Substitutions in a nanobody against glyceraldehyde-3-phosphate dehydrogenase

The target sequence, from Bacteroidota glyceraldehyde-3-phosphate dehydrogenase: MKKIAINGFGRIGRAALKIITETADLEVVGINDLMSIENAAYLLKYDSNYGKYEKDVRIEGDTIVVDGKMVKYTSIREIEKLPWKDIKRISL

The starting nanobody, numbered sequentially along its chain: QVQLQESGGGLVQPGGSLRLSCAASGDISSFDLLGWYRQSPGKQRELVATILGNGIPLHVYSVKGRFTISRENAKNAWYLQMNSLKPEDTGVYYCHAASRSGGDSWGQGTQVTVSS

Here is the predicted structure of the unmutated complex.
Amino acid sequence: MKKIAINGFGRIGRAALKIITETADLEVVGINDLMSIENAAYLLKYDSNYGKYEKDVRIEGDTIVVDGKMVKYTSIREIEKLPWKDIKRISL
Amino acid sequence: QVQLQESGGGLVQPGGSLRLSCAASGDISSFDLLGWYRQSPGKQRELVATILGNGIPLHVYSVKGRFTISRENAKNAWYLQMNSLKPEDTGVYYCHAASRSGGDSWGQGTQVTVSS
């Protein structure tokens, strides 16, 4: 299972997360965006462009849990400080 | 807005192969998502495969090992090689492109029919 982190959680980043959760052999383990984790989880679940997301979305501390999978959430401005050096990163 | 045109659909027997092509009217190197979707009669359009902006190809579980998405930036095109086709793969296949700064672009669709 290849582990992926997403930098940027706007419309494209949220689409990428949803796509990867349907994809074989990949797992999203991290998200970085300047919006609050609460706004991020809300938009992931209730983005009106495509209706309500069917999978479960909840927050546990600094983690968004999507369909039981834990995704670490950060809000770091300087991308060189992201804690993903050993994880394949997707900047969106 | 970039315009997209699919080609390569058709009628094929189960176990057969087809290769779909999507031709774009402009440069595709800046897109964050380049993909293929399909729509069977009476169902919603569903993802088949996508290429992320960093070049990573992604395939949904139902087509993994049978379908392969690829791209040629120099030709402003991307492809879906479909092998070991099954009747349940029947549908209209749409190419899709999206970027952070633009909206989504869709092709007009190409029919794929897998008939036993």

Every structure and outcome here is a computed prediction, and none has been checked by experiment.

1. In the nanobody's CDR2, N54 grazes target R89 and I90, while I56 rests against target K88. What does N54G+I56N do? Prediction: The pair is neutral, so the starting nanobody remains the parent. G54 makes no lasting contact, N56 hydrogen-bonds to K88, and binder L52 now reaches target A16. The new contacts may roughly repay the lost packing.

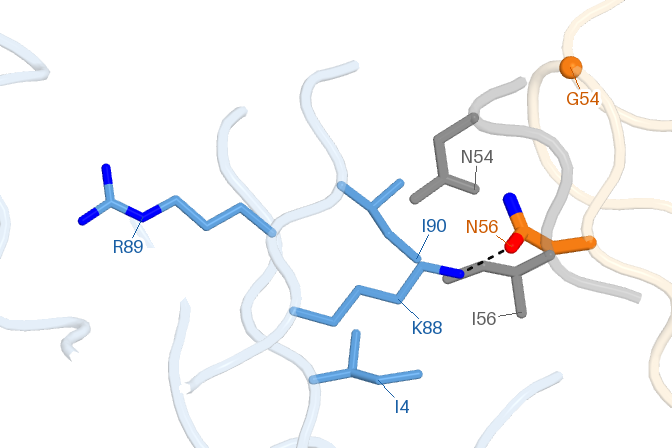
N54G+I56N near target I4, K88, R89 and I90, with old side chains in gray, new ones in orange and target residues in blue. The close-ups each come from a single predicted structure, whose polar contacts are dashed; only those that persist from model to model count as bonds in the text.

2. In CDR3, R100 lies against target I12 and L92, and D104 forms a salt bridge with target R11 and a hydrogen bond with target Y50. How does R100Y+D104K fare? Prediction: It is severely damaging. The nanobody can no longer be placed reliably on the target. A lysine facing R11 would turn attraction into repulsion, a likely cause, although the tyrosine may contribute.

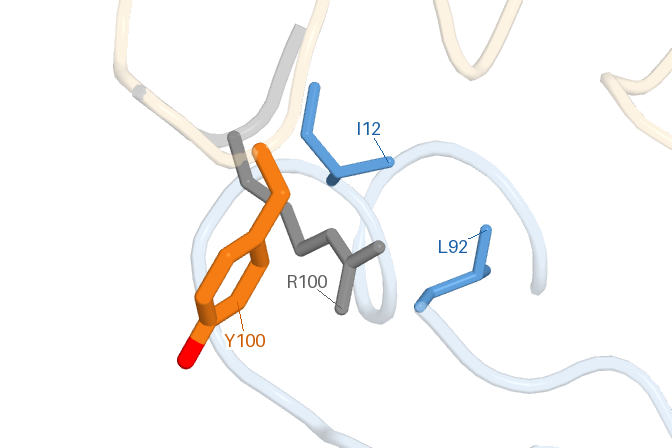
R100Y laid onto the parent's pose, beside target I12 and L92.

3. Binder H59 only brushes target E22, T23 and A24, and binder A98 is just within reach of target R11 and I12. What happens when H59Y+A98W enlarges both? Prediction: The design is expected to bind far more weakly. No dependable structure emerges to show why, but either larger ring might crowd the target.

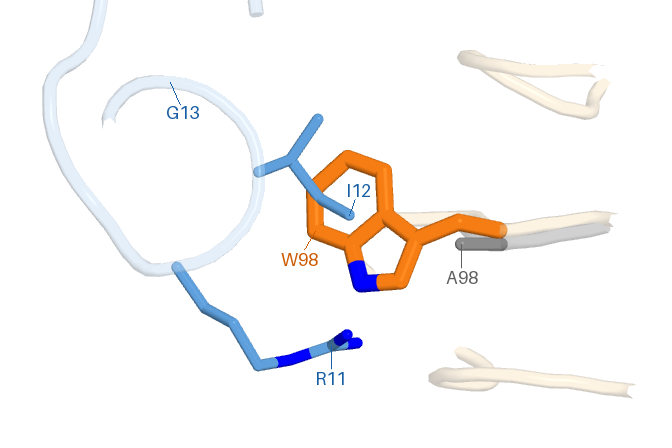
A98W superimposed on the parent's pose, near target R11, I12 and G13.

4. S29 in CDR1 has no stable partner, whereas binder R100 touches target I12 and L92. Do the charge changes in S29R+R100E matter? Prediction: They are tolerated without gain, and the parent stays. R29 finds no partner either. E100 sits against target G10 and I12 and hydrogen-bonds to the backbone of target R11 and I12, while binder L58 loses target L26. These gains and losses appear to cancel.

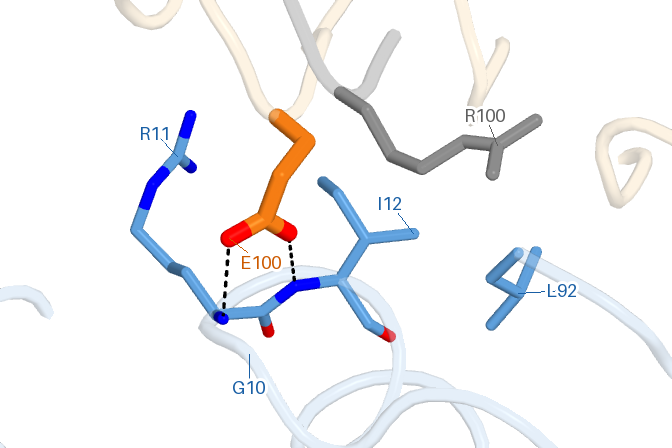
R100E among target G10, R11, I12 and L92.

5. Binder G102 hydrogen-bonds through its backbone to target R11, and binder D104 engages both R11 and target Y50. What follows from G102I+D104K? Prediction: The effect is strongly negative, and the binding mode becomes uncertain. D104K is shared with design 2, which strengthens the suspicion of charge repulsion at R11 without isolating it.

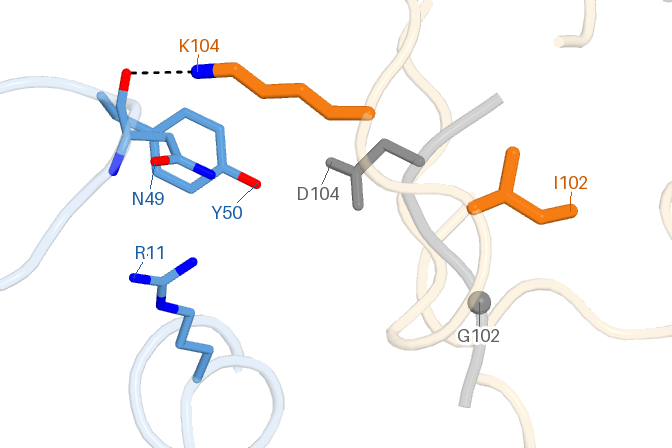
G102I+D104K with target R11, N49 and Y50.

6. Suppose binder D104 is left alone. What does R100F+G102D do, replacing the arginine beside target I12 and L92 and the glycine bonded to target R11? Prediction: It greatly destabilizes the modelled complex, leaving no trustworthy contacts to inspect. An extra acid near R11 sounds attractive, but it could repel D104 or reshape the loop, and the phenylalanine may also be responsible.

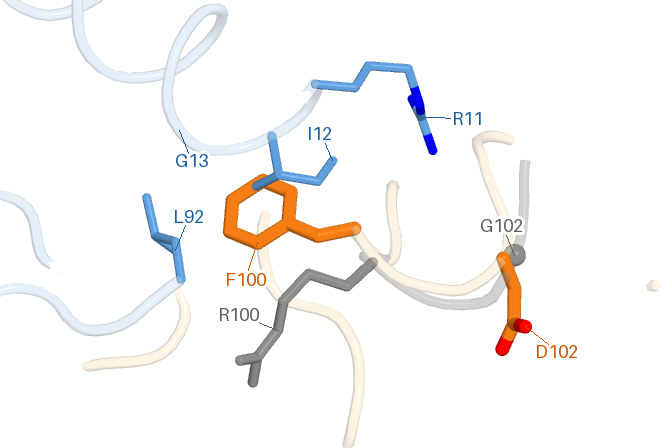
R100F+G102D overlaid on the parent's pose, with target R11, I12, G13 and L92.

7. L33 in CDR1 nestles against target I12 and I19, and binder I56 leans on target K88. Does L33I+I56Y shift the balance? Prediction: Computed binding is about the same, and neither substitution is kept. I33 retains both partners, and Y56 moves to target I90. Binder L52 gains target A16 and I20, and binder R100 bonds to the backbone of target L92. Perhaps offsetting this, binder Y61 loses its backbone bond to target E22, and binder K64 leaves target A24.

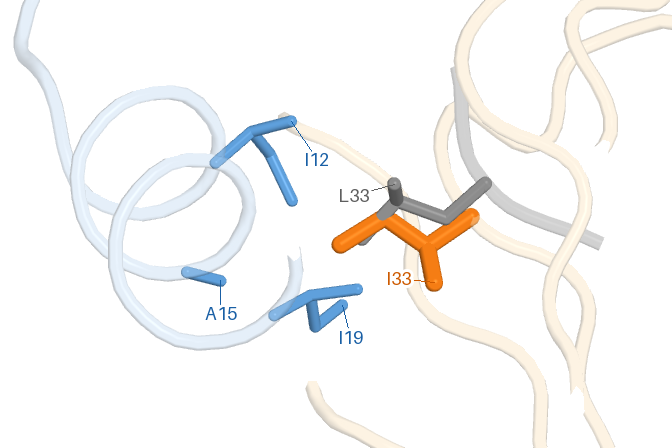
L33I beside target I12, A15 and I19.

8. Binder H59 skims target E22 through A24, while the backbone of S99 in CDR3 hydrogen-bonds to target R11. What comes of H59T+S99W? Prediction: The combination is highly deleterious, with no convincing placement on the target. A backbone bond needs no particular side chain, but tryptophan might not fit where serine does. An effect of the threonine cannot be excluded.

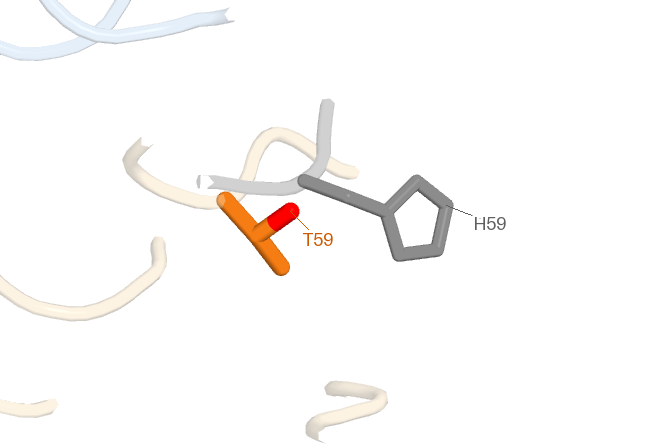
H59T, with no target residue near enough to be drawn.

9. Binder D32 touches target I12, binder L58 spans target I19, T23 and L26, and binder R100 meets target I12 and L92. How does D32G+L58V+R100E compare? Prediction: This design is expected to bind more tightly, and it becomes the parent. G32 only grazes I12 and L92, and V58 keeps I19 and T23. E100 lies against target G10 and R11 and hydrogen-bonds to the backbone of R11 and I12. These two begin a helix, where exposed backbone NH groups typically suit a carboxylate. Binder L52 gains target I20, and binder N54 bonds to the backbone of target R89. The backbone bonds from binder Y61 and G102 to target E22 and R11 disappear, as does binder K64's contact with target A24. Since R100E brings no net gain in design 4, the other substitutions probably matter, perhaps by removing a charge beside nonpolar I12.

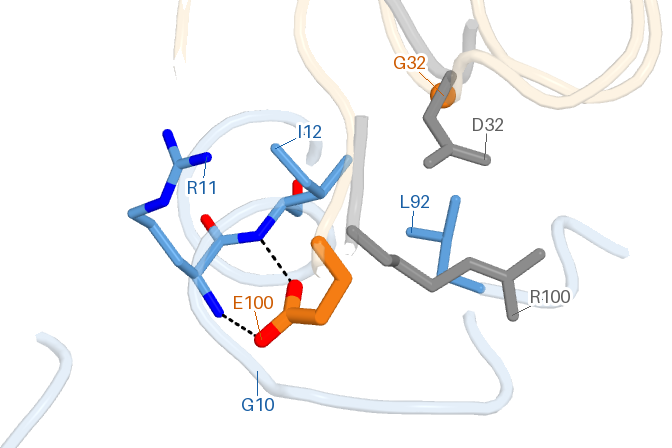
D32G+R100E with target G10, R11, I12 and L92.

10. Binder N54 now bonds to the target backbone at R89, and binder E100 does so at R11 and I12. What if both become tyrosine, in N54Y+E100Y? Prediction: The effect is negative. Y54 has no steady partner, and Y100 rests on target I12 and L92. Binder G102 recovers its bond to R11, but this and the aromatic packing apparently fail to replace the lost hydrogen bonds.

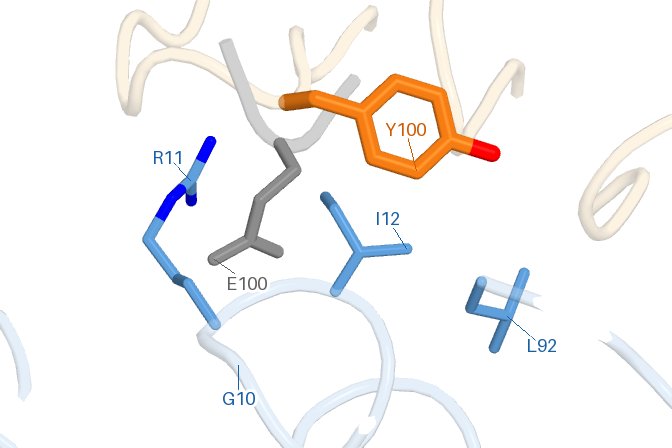
E100Y near target G10, R11, I12 and L92.

11. N54D+E100H keeps both positions polar. How does it fare in place of the residues bonded to target R89, R11 and I12? Prediction: The design is modelled as binding more weakly. D54 holds no contact, and H100 touches only target L92. Aspartate lacks asparagine's side-chain hydrogen-bond donor and histidine lacks glutamate's negative charge, so polarity alone may be insufficient.

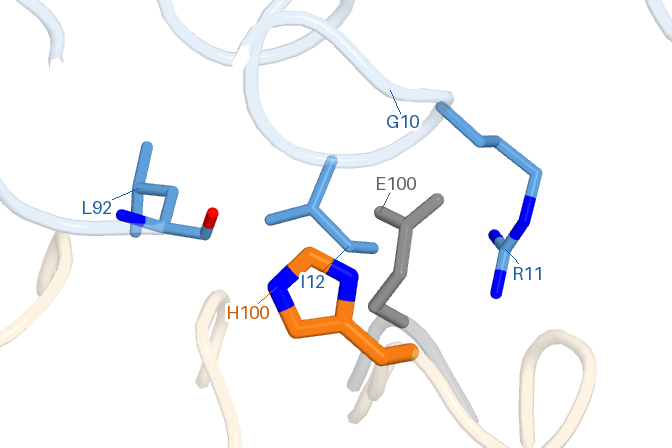
E100H alongside target G10, R11, I12 and L92.

12. In CDR3, S99 bonds through its backbone to target R11, which binder G103 scarcely reaches. What is the effect of adding opposite charges with S99D+G103K? Prediction: It is very damaging, and no reliable complex is obtained. Lysine could repel R11, or replacing glycine could strain the loop, but the two substitutions cannot be judged separately.

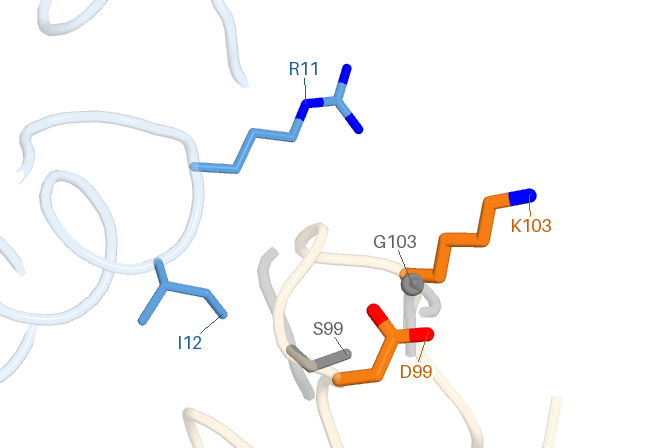
S99D+G103K next to target R11 and I12.

13. In CDR2, P57 has no regular contact, while V58 presses on target I19 and T23. Where does P57T+V58G lead? Prediction: It stabilizes the modelled complex and is carried forward. T57 and G58 lightly touch target D25 and L26, with G58 also grazing T23. Binder L33 gains target A15 and A16, and binder I56 gains target I4. Binder K64 gives up its salt bridge to D25, and binder E100 its packing against target G10 and R11. Removing a rigid proline and a branched side chain may let the nanobody settle differently against the nonpolar surface.

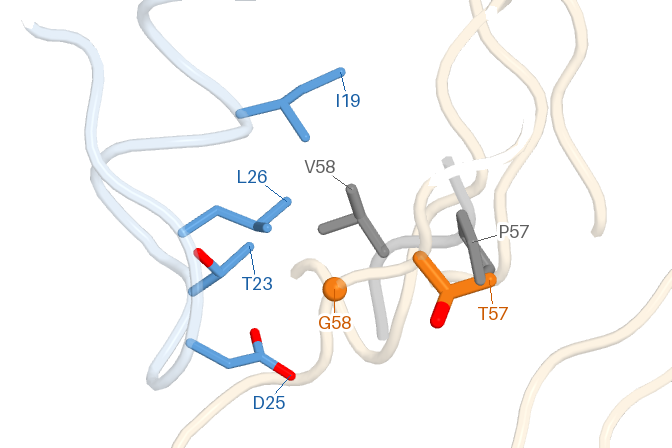
P57T+V58G with target I19, T23, D25 and L26.

14. In this parent, binder T50 contacts target I19, and binder G58 skirts target T23, D25 and L26. The backbone of binder H59 now hydrogen-bonds to the backbone of target A24 and to D25. What does T50Y+G58H+H59N do? Prediction: Computed binding is much weaker, and the nanobody's position is unresolved. New rings at binder positions 50 and 58 might prevent the close approach that backbone bonds require.

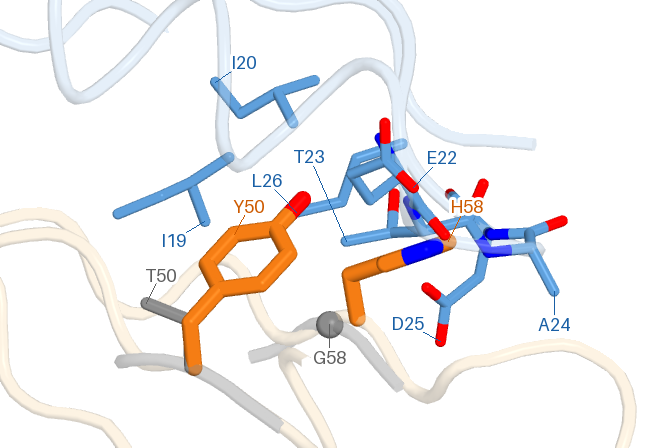
T50Y+G58H placed on the parent's pose, with target I19, I20 and E22 through L26.

15. Binder G58 and H59 lie along target T23 through L26, and binder D104 holds target R11 and Y50. What happens when G58I+H59R+D104T alters both regions? Prediction: The result is strongly deleterious, with no credible binding arrangement. Threonine cannot preserve the salt bridge to R11, and extra bulk in CDR2 may compound that loss.

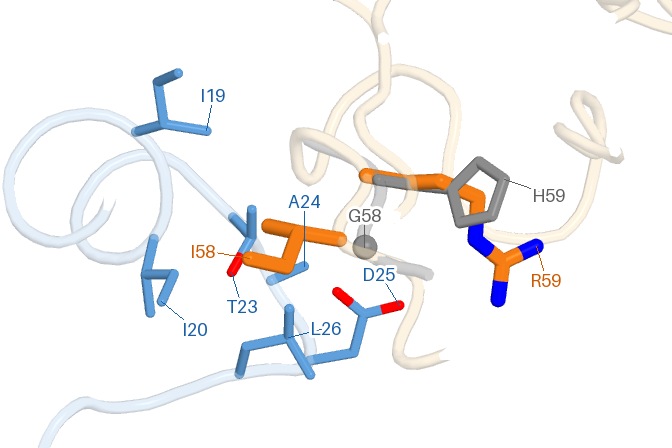
G58I+H59R mapped onto the parent's pose, near target I19, I20 and T23 through L26.

16. Binder T57 and G58 make only glancing contact around target D25 and L26. How do the larger hydrophobic residues of T57W+G58L perform? Prediction: They sharply destabilize the computed complex, and its geometry is left in doubt. Leucine occupies position 58 in the starting nanobody, so it can fit in some settings. The trouble may be the tryptophan, or leucine within the resettled interface.

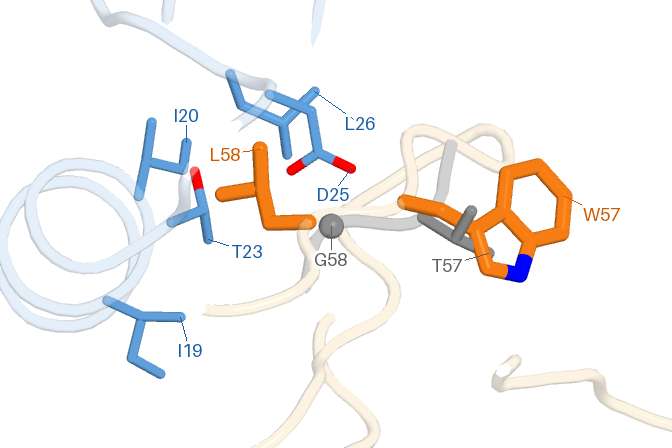
T57W+G58L laid over the parent's pose, with target I19, I20, T23, D25 and L26.

17. Binder L33 covers target I12, A15, A16 and I19, and binder L52 meets target I4, I20 and I90. Does moving the side-chain branch point with L33I+L52I make a difference? Prediction: The pair is advantageous and gives a new parent. I33 keeps the same partners, while I52 trades I4 for A16. Binder N54 loses its bond to target R89 and its contact with I90. A closer fit to the helix is plausible, though the contacts alone do not explain the gain. L33I also appears in neutral design 7, but the different background prevents crediting L52I alone.

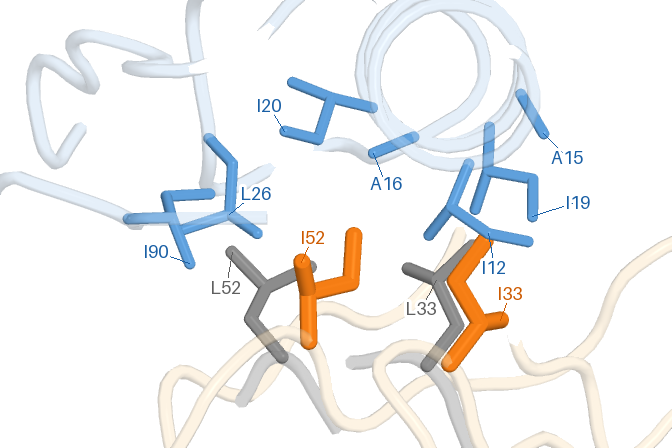
L33I+L52I among target I12, A15, A16, I19, I20, L26 and I90.

18. Binder A98 hardly reaches target I12, and binder G102 now lacks a steady partner. What does A98L+G102Y change? Prediction: It is tolerated without benefit, so the parent is retained. L98 packs against I12, and Y102 remains unengaged. Binder S99 loses its backbone bond to target R11, and binder E100 its bond to the backbone of I12, which probably offsets the added packing.

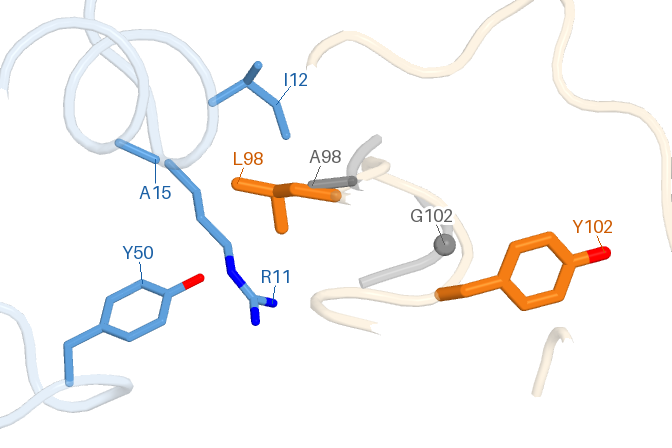
A98L+G102Y near target R11, I12, A15 and Y50.

19. Binder S29 still has no lasting contact, and binder A98 just brushes target I12. What about S29R+A98L? Prediction: The effect is neutral, and the pair is not adopted. R29 finds no partner, L98 meets I12, and the same hydrogen bonds from binder S99 and E100 vanish. The repetition points to A98L as the likely source of this trade.

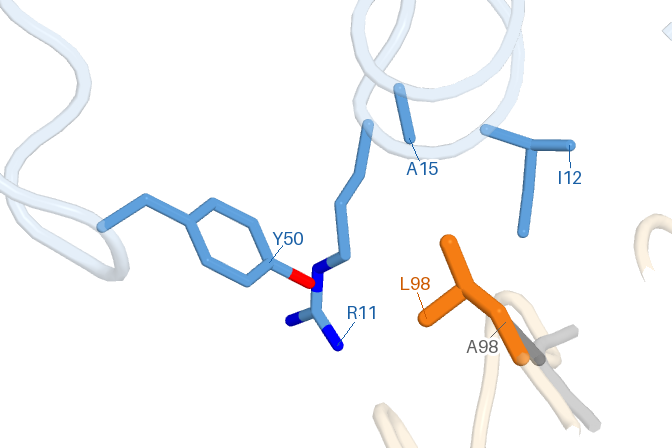
A98L beside target R11, I12, A15 and Y50.

The best overall is design 17, which carries D32G+L33I+L52I+P57T+L58G+R100E relative to the start. It is predicted to bind far more tightly than the starting nanobody, and its interface is modelled with confidence.

Its sequence: QVQLQESGGGLVQPGGSLRLSCAASGDISSFGILGWYRQSPGKQRELVATIIGNGITGHVYSVKGRFTISRENAKNAWYLQMNSLKPEDTGVYYCHAASESGGDSWGQGTQVTVSS

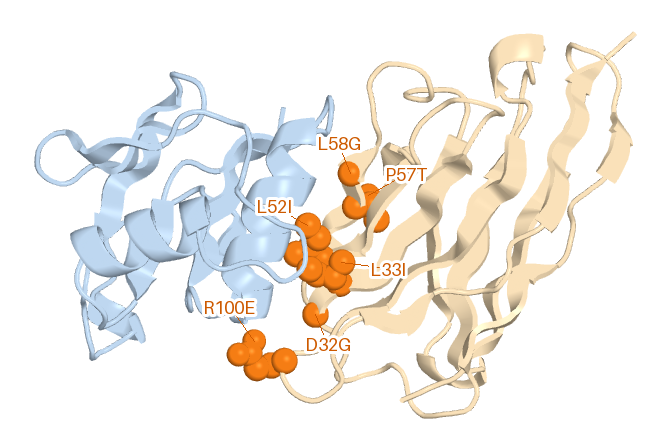
The whole final complex, with the target in pale blue, the nanobody in pale orange and side chains that differ from the start as orange spheres.

What, then, does this target want from a binder? The predictions favor aliphatic side chains against its nonpolar helix and nearby strands. Binder I33 covers target I12, A15, A16 and I19, binder I52 meets target A16, I20 and I90, and binder I56 reaches target I4, L26 and I90. Binder L47 and T50 add packing on I19.

Around that patch, they favor polar anchors. In CDR3, an acidic D104 pairs with target R11 and hydrogen-bonds to target Y50, while E100 and the backbone of S99 engage the helix start at R11 and I12. In CDR2, threonine and glycine at 57 and 58 accompany backbone bonds from H59 to target A24 and D25, with framework Y61 also resting on A24.

The predictions disfavor designs that remove the binder's acid at 104, replace E100 with a ring, put tryptophan at 98 or 99, add charges at both 99 and 103, or add bulk around G58. Each warning comes from combined substitutions, so individual blame remains an inference. Extra packing offers no predicted gain at position 98, where it comes with the loss of neighboring hydrogen bonds.